Engineer: The target is a bacterial protein containing an HMA, or heavy-metal-associated, domain, and the binder is a nanobody.

Target sequence: MADQKVTLKVENMSCGHCSGMVQRTLEGIDGLKDISVDLEGKKAVFSADPSLAQTAADAVTDAGYPASVA

Starting nanobody: QVQLVESGGGSVQAGGSLRLSCAASGKDLFLMAMGWFRQAPGKEREGVAALRVATGKTYYADSVKGRFTVSLDNAKNTVYLQMNSLKPEDTALYYCAAVSRYSKDILSVNNYNYWGQGTQVTVSA

Co-folded model of the target and the binder:
Amino acid sequence: MADQKVTLKVENMSCGHCSGMVQRTLEGIDGLKDISVDLEGKKAVFSADPSLAQTAADAVTDAGYPASVA
Amino acid sequence: QVQLVESGGGSVQAGGSLRLSCAASGKDLFLMAMGWFRQAPGKEREGVAALRVATGKTYYADSVKGRFTVSLDNAKNTVYLQMNSLKPEDTALYYCAAVSRYSKDILSVNNYNYWGQGTQVTVSA
């Protein structure tokens, strides 16, 4: 299955430290590539198998930043 | 690279209490979960109690609920296990564990990649 672009909507992400924590959280998930966190846009984008989209949202939420698949 | 150092083990009579400590240290320290595991003679290592570092949410094995409390001192990167109402079946080598990746099953041994050397807890009848 080819990887696809996944976008998460991320709340509580108000500063560079917050976006850095979201970045590191996503880096801890096997199968996510090309991770980019947009602080101003309050979203995170990465390439992954679509089956990992909810796992990524759950991980970011468990890190203290409520997230959902856009 | 994460180093974990446990302390606080010892011998106690049934009904007694012990508090275990585990200090985490390392370069670029980033942890998603920390917890306590134990291994009794002849048995497999099992999850006892763990927490999510960012939120402080705690999880317990059914056999220790209401008796054990896991907690974290973020300033010292130290996780504790307060063990009350100890029973002889709690006798085991207790391991501190930590992980930098996400897993929904926070009490599974297979999800942890940093381990301490273990501290012995012995509960006599």

What is the site like?

Analyst: It spans two helical stretches of the target, M21 to G28 and Q54 to A63, and their adjoining loops. Numbering runs sequentially along each chain, with no antibody scheme. Every structure and effect here is a computed prediction, unconfirmed by experiment.

Engineer: True or false: mutating the binder's CDR1 loop, D to Q at position 28 and F to L at position 30, would favor binding.

Analyst: False; it is predicted to disfavor binding. Neither design is placed reliably on the target, so contacts offer no explanation. The starting design remains the current lead.

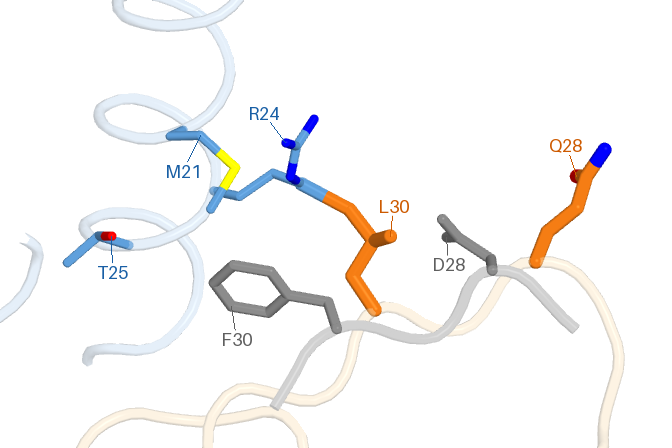
D to Q at position 28 and F to L at position 30, with old side chains gray, new ones orange, and target M21, R24 and T25 blue. The close-ups each come from a single predicted structure, whose polar contacts are dashed; the text goes by what most predictions agree on, which may be fewer bonds.

Engineer: True or false: the variant with K to Y at position 104, in CDR3, binds less tightly than the current lead.

Analyst: False; it is predicted to bind more tightly, and becomes the current lead. A credible pose appears, with binder Y104 lying against target T55 and D58 and hydrogen bonding to D58. Tyrosine probably suits this spot by combining a broad ring with a hydrogen bond donor.

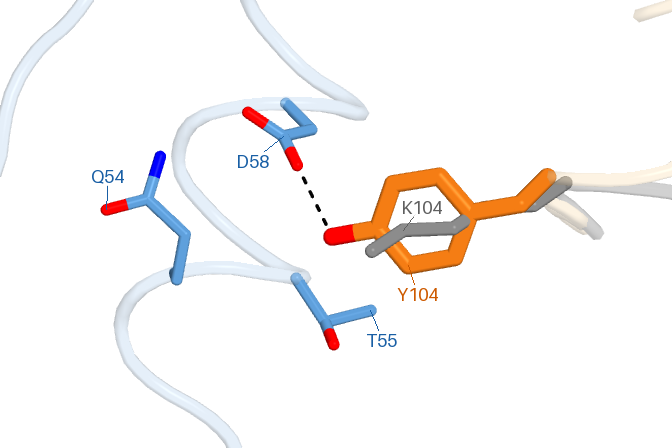
K to Y at position 104, beside target Q54, T55 and D58.

Engineer: True or false: R to K at position 101 with Y to D at position 104, both in CDR3, would cost some binding.

Analyst: True, predicted binding drops, and the pose becomes uncertain. In the current lead, binder R101 forms a salt bridge with target D30. Lysine keeps that charge, but aspartate at 104 removes the ring and may repel target D58. Either mutation could be responsible.

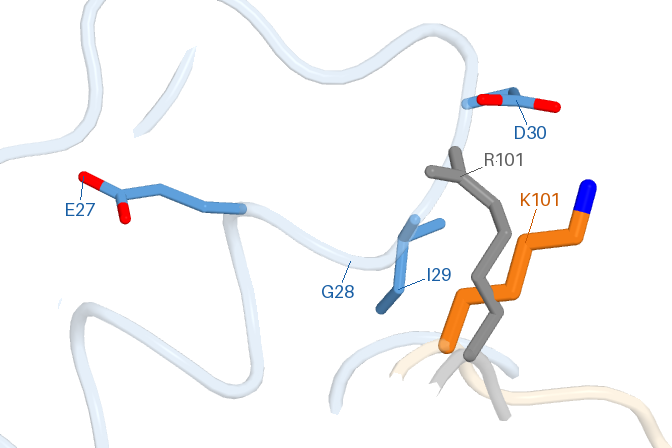
R to K at position 101, near target E27, G28 and D30.

Engineer: Take D to N at position 28 with R to H at position 101. Is the effect on affinity positive, negative, or null?

Analyst: Strongly negative in the prediction, with no dependable pose. Binder D28 pairs with target R24 in the current lead, as binder R101 does with target D30. Two largely neutral replacements would plausibly forfeit both salt bridges.

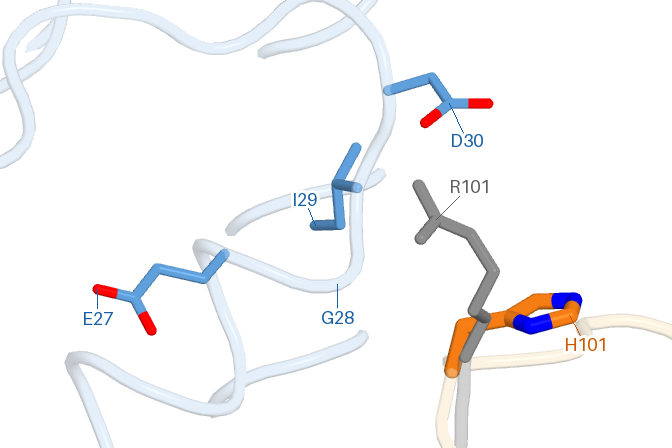
R to H at position 101, overlaid on the earlier pose near target E27, G28 and D30.

Engineer: Would one anticipate weaker binding from M to L at position 32, in CDR1, with S to D at position 100, in CDR3?

Analyst: No; much better binding is predicted, and both mutations carry forward. The contacts don't explain it. Binder M32 rests against target T25, whereas L32 only grazes it, and neither residue at 100 keeps a consistent contact with the target.

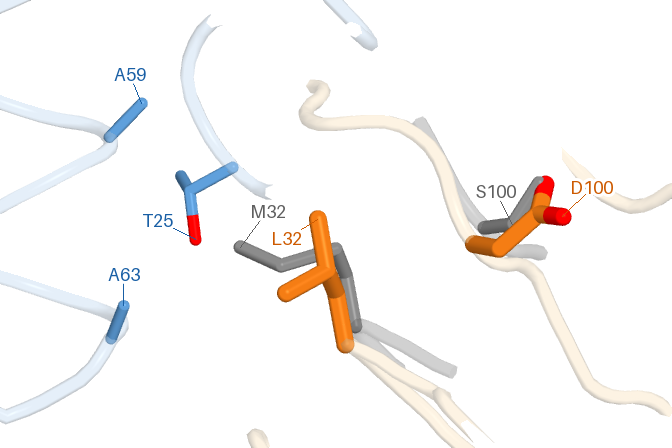
M to L at position 32 and S to D at position 100, with target T25, A59 and A63.

Engineer: With F to K at position 30 and, in CDR2, T to S at position 55, does the variant hold on as well as before?

Analyst: Yes, and it is predicted to hold even better, making it the current lead. Binder F30 touches target M21 and R24, while K30 keeps only R24. Threonine at 55 leans on target D62; the smaller serine hydrogen bonds to that residue's backbone and meets target A63.

Elsewhere, binder L32 settles against target R24 and T25, and binder R101 gains a hydrogen bond to target E27's backbone. Binder D28 loses its salt bridge, and binder Y102 its contact with target D58. The gain may come from this overall adjustment, and neither mutation can take sole credit.

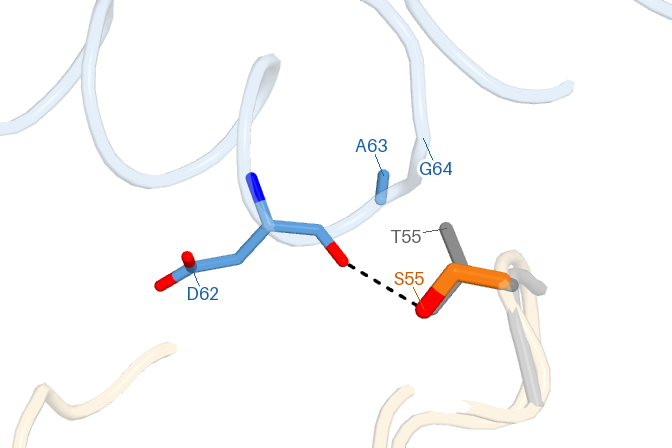
T to S at position 55, with the old binder overlaid on the new pose beside target D62, A63 and G64.

Engineer: True or false: L to I at position 29 with L to G at position 32, both in CDR1, would favor binding.

Analyst: False; predicted binding falls sharply, leaving no reliable pose. Binder L29 only brushes target R24, but L32 sits against R24 and T25. Losing that side chain to flexible glycine is the likelier cause, though it isn't isolated.

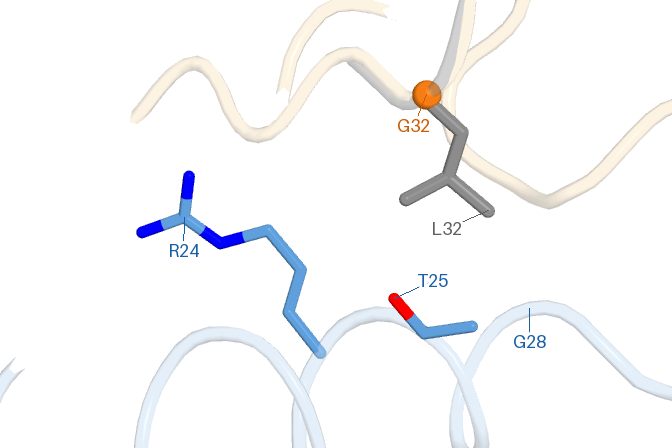
L to G at position 32, overlaid on the earlier pose by target R24, T25 and G28.

Engineer: True or false: the variant with L to V at position 32 and Y to W at position 104 binds less tightly.

Analyst: True, far less tightly by prediction, and its placement is unclear. Valine may be too short to reach target R24 and T25, while tryptophan is bulkier than tyrosine and lacks its hydroxyl for bonding to target D58.

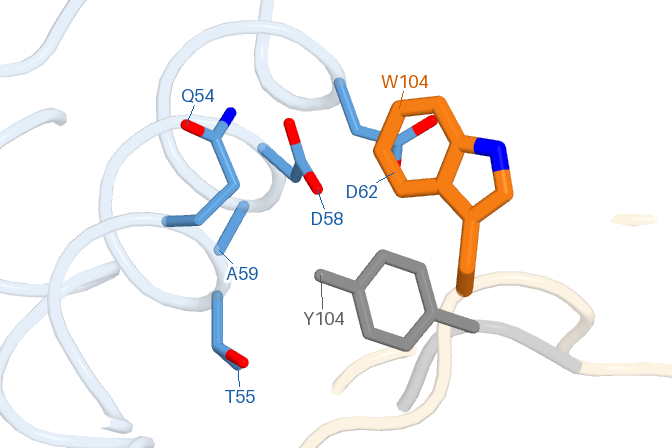
Y to W at position 104, with target T55, D58, A59 and D62.

Engineer: True or false: K to R at position 30 with Y to P at position 102, in CDR3, would cost some binding.

Analyst: True, a large loss is predicted, with no trustworthy pose. Binder Y102 lies across target T55, A59 and D62, hydrogen bonds to D62, and makes a backbone-to-backbone hydrogen bond with target G28. Proline has neither the aromatic ring nor a backbone NH. That looks more disruptive than exchanging positive residues beside target R24.

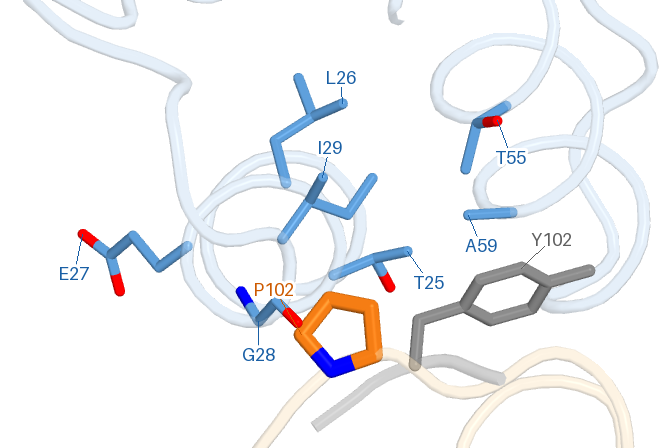
Y to P at position 102, overlaid on the earlier pose among target G28, T55 and A59.

Engineer: Is the effect of R to H at position 101 with Y to L at position 104 positive, negative, or null?

Analyst: Negative for predicted affinity, by a wide margin, and the pose is unresolved. Histidine probably cannot match binder R101's reach to target E27 and D30, and leucine's side chain cannot hydrogen bond to target D58.

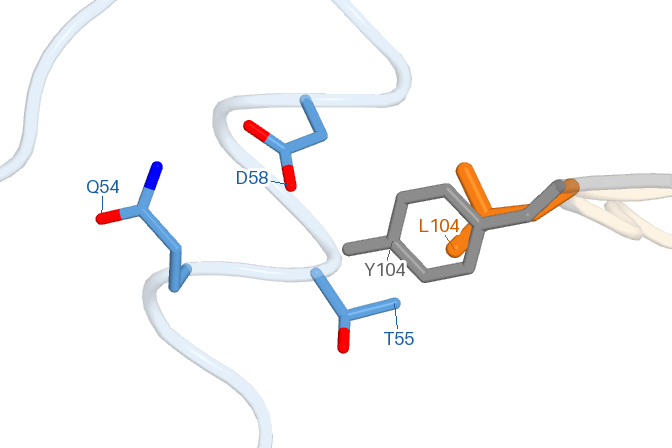
Y to L at position 104, beside target Q54, T55 and D58.

Engineer: Would one anticipate weaker binding with S to L at position 55 and Y to N at position 102?

Analyst: Yes, much weaker binding is predicted, without a clear pose. Leucine puts bulk where serine bonds to target D62's backbone, and asparagine likely covers too little of target T55, A59 and D62 to replace the ring.

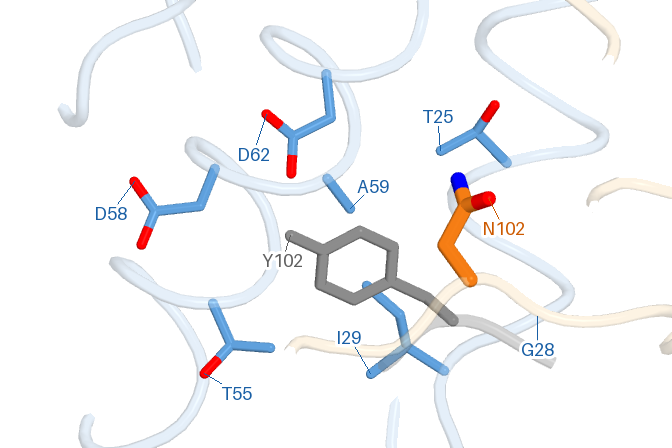
Y to N at position 102, overlaid on the earlier pose near target G28, T55, A59 and D62.

Engineer: With A to V at position 54, in CDR2, does the variant still hold on as well?

Analyst: Yes, and better, according to the prediction. Binder A54 touches target A63, while V54 keeps that contact and also reaches target M21. Its extra methyl groups seem to bridge a small hydrophobic patch. This variant becomes the current lead.

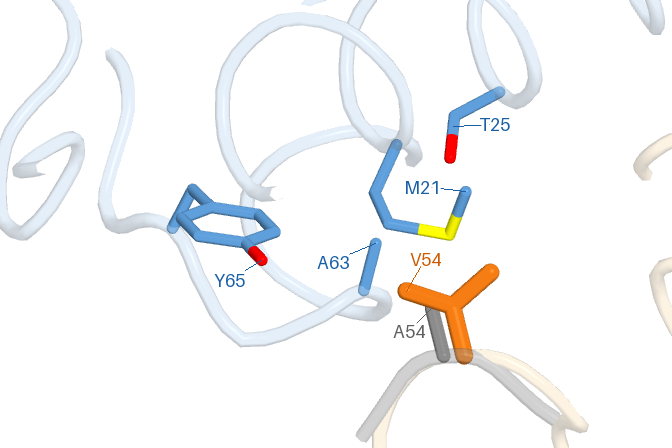
A to V at position 54, with target M21, T25, A63 and Y65.

Engineer: True or false: R to F at position 101 would favor binding.

Analyst: False; it is predicted to disfavor binding heavily, and no convincing pose remains. Binder R101 rests on target G28, hydrogen bonds to the backbones of E27 and G28, and pairs with D30. Phenylalanine offers neither charge nor side-chain donors, so this lone mutation suggests those polar contacts matter greatly.

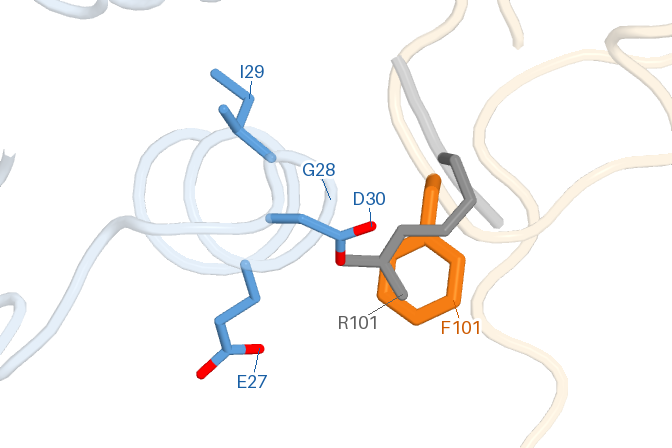
R to F at position 101, overlaid on the earlier pose beside target E27, G28 and D30.

Engineer: True or false: the variant with K to F at position 30 and V to G at position 54 binds less tightly.

Analyst: True, its modelled binding is weaker. Binder G54 merely skims target D62, A63 and G64, giving up valine's packing. Binder F30 adds target M21 to its R24 contact, and binder D28 regains its salt bridge, but L31 loses a backbone hydrogen bond to target R24 and L32 its packing there. Binder S55 trades target A63 for more contact with D62. The gains apparently don't cover the losses.

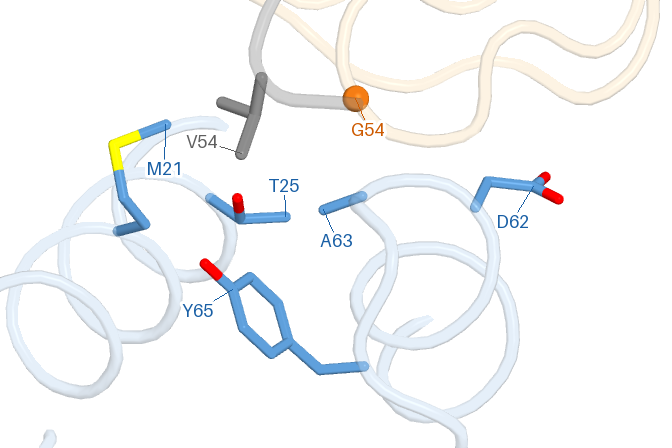
V to G at position 54, with target M21, D62 and A63.

Engineer: True or false: V to M at position 53, in CDR2, with Y to H at position 104 would cost some binding.

Analyst: True, computed binding declines. Either residue at 53 hardly reaches target R24, and binder H104 keeps tyrosine's contacts with target T55 and D58, hydrogen bond included. Target R24 now meets binder V54 instead of K30. These small shifts don't clearly explain the decline.

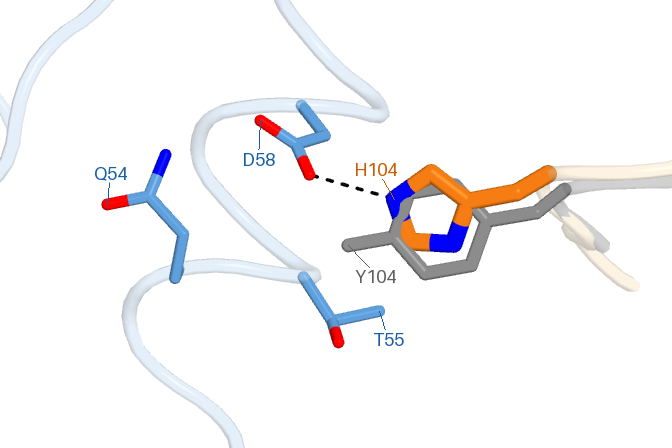
Y to H at position 104, beside target Q54, T55 and D58.

Engineer: Is the effect of R to N at position 101 with Y to I at position 102 positive, negative, or null?

Analyst: Negative, with a steep fall in predicted affinity and no settled pose. Asparagine cannot form the salt bridge to target D30, and isoleucine lacks tyrosine's ring and hydroxyl for the surface around target D62. Both may contribute.

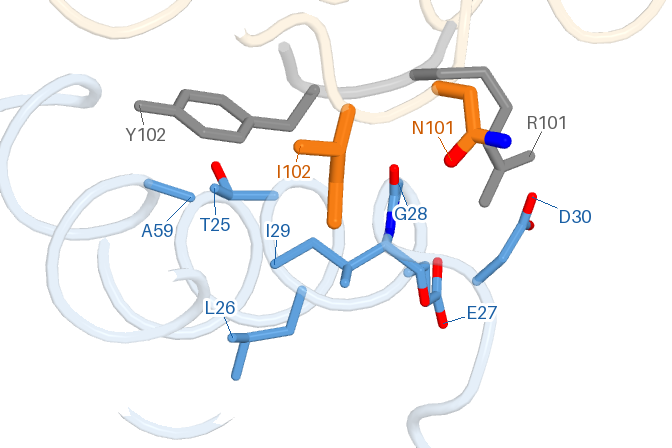
R to N at position 101 and Y to I at position 102, overlaid on the earlier pose near target E27, G28, D30 and A59.

Engineer: Would one anticipate weaker binding with S to N at position 55 and Y to W at position 104?

Analyst: Yes, far weaker binding is expected, and the variant cannot be placed with confidence. Both side chains grow, which may spoil the fit at target D62 and A63 for the first, or at target T55 and D58 for the second.

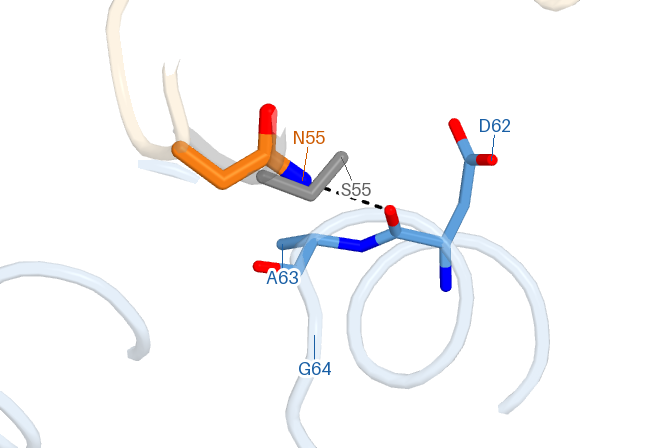
S to N at position 55, beside target D62, A63 and G64.

Engineer: Which design comes out best overall?

Analyst: The one carrying K30, L32, V54, S55, D100 and Y104. It has a confidently modelled interface and far better predicted binding than the start.

Final sequence: QVQLVESGGGSVQAGGSLRLSCAASGKDLKLLAMGWFRQAPGKEREGVAALRVVSGKTYYADSVKGRFTVSLDNAKNTVYLQMNSLKPEDTALYYCAAVDRYSYDILSVNNYNYWGQGTQVTVSA

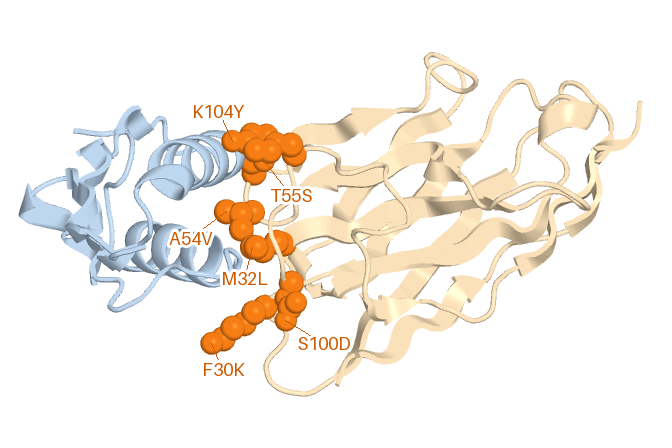
The whole final complex, with the target pale blue, the binder pale orange, and side chains that differ from the start as orange spheres.

Engineer: What does this target want from a binder?

Analyst: In CDR3, the predictions favor arginine at 101 for target D30 and the nearby backbone, and tyrosines at 102 and 104 to lie along the helix and hydrogen bond to target D62 and D58. In CDR2, they favor a compact hydrophobic valine at 54 against target M21 and A63, and a small polar serine at 55. Binder R52, never varied, adds a salt bridge to target D62. In CDR1, K30, L32 and the backbone of L31 gather around target R24.

The predictions argue against replacing binder R101 or either tyrosine, even with similar residues, and against shrinking positions 32 and 54 or enlarging 55. Most of those warnings rest on paired mutations; only the preferences for binder V54, R101 and Y104 have support from single changes.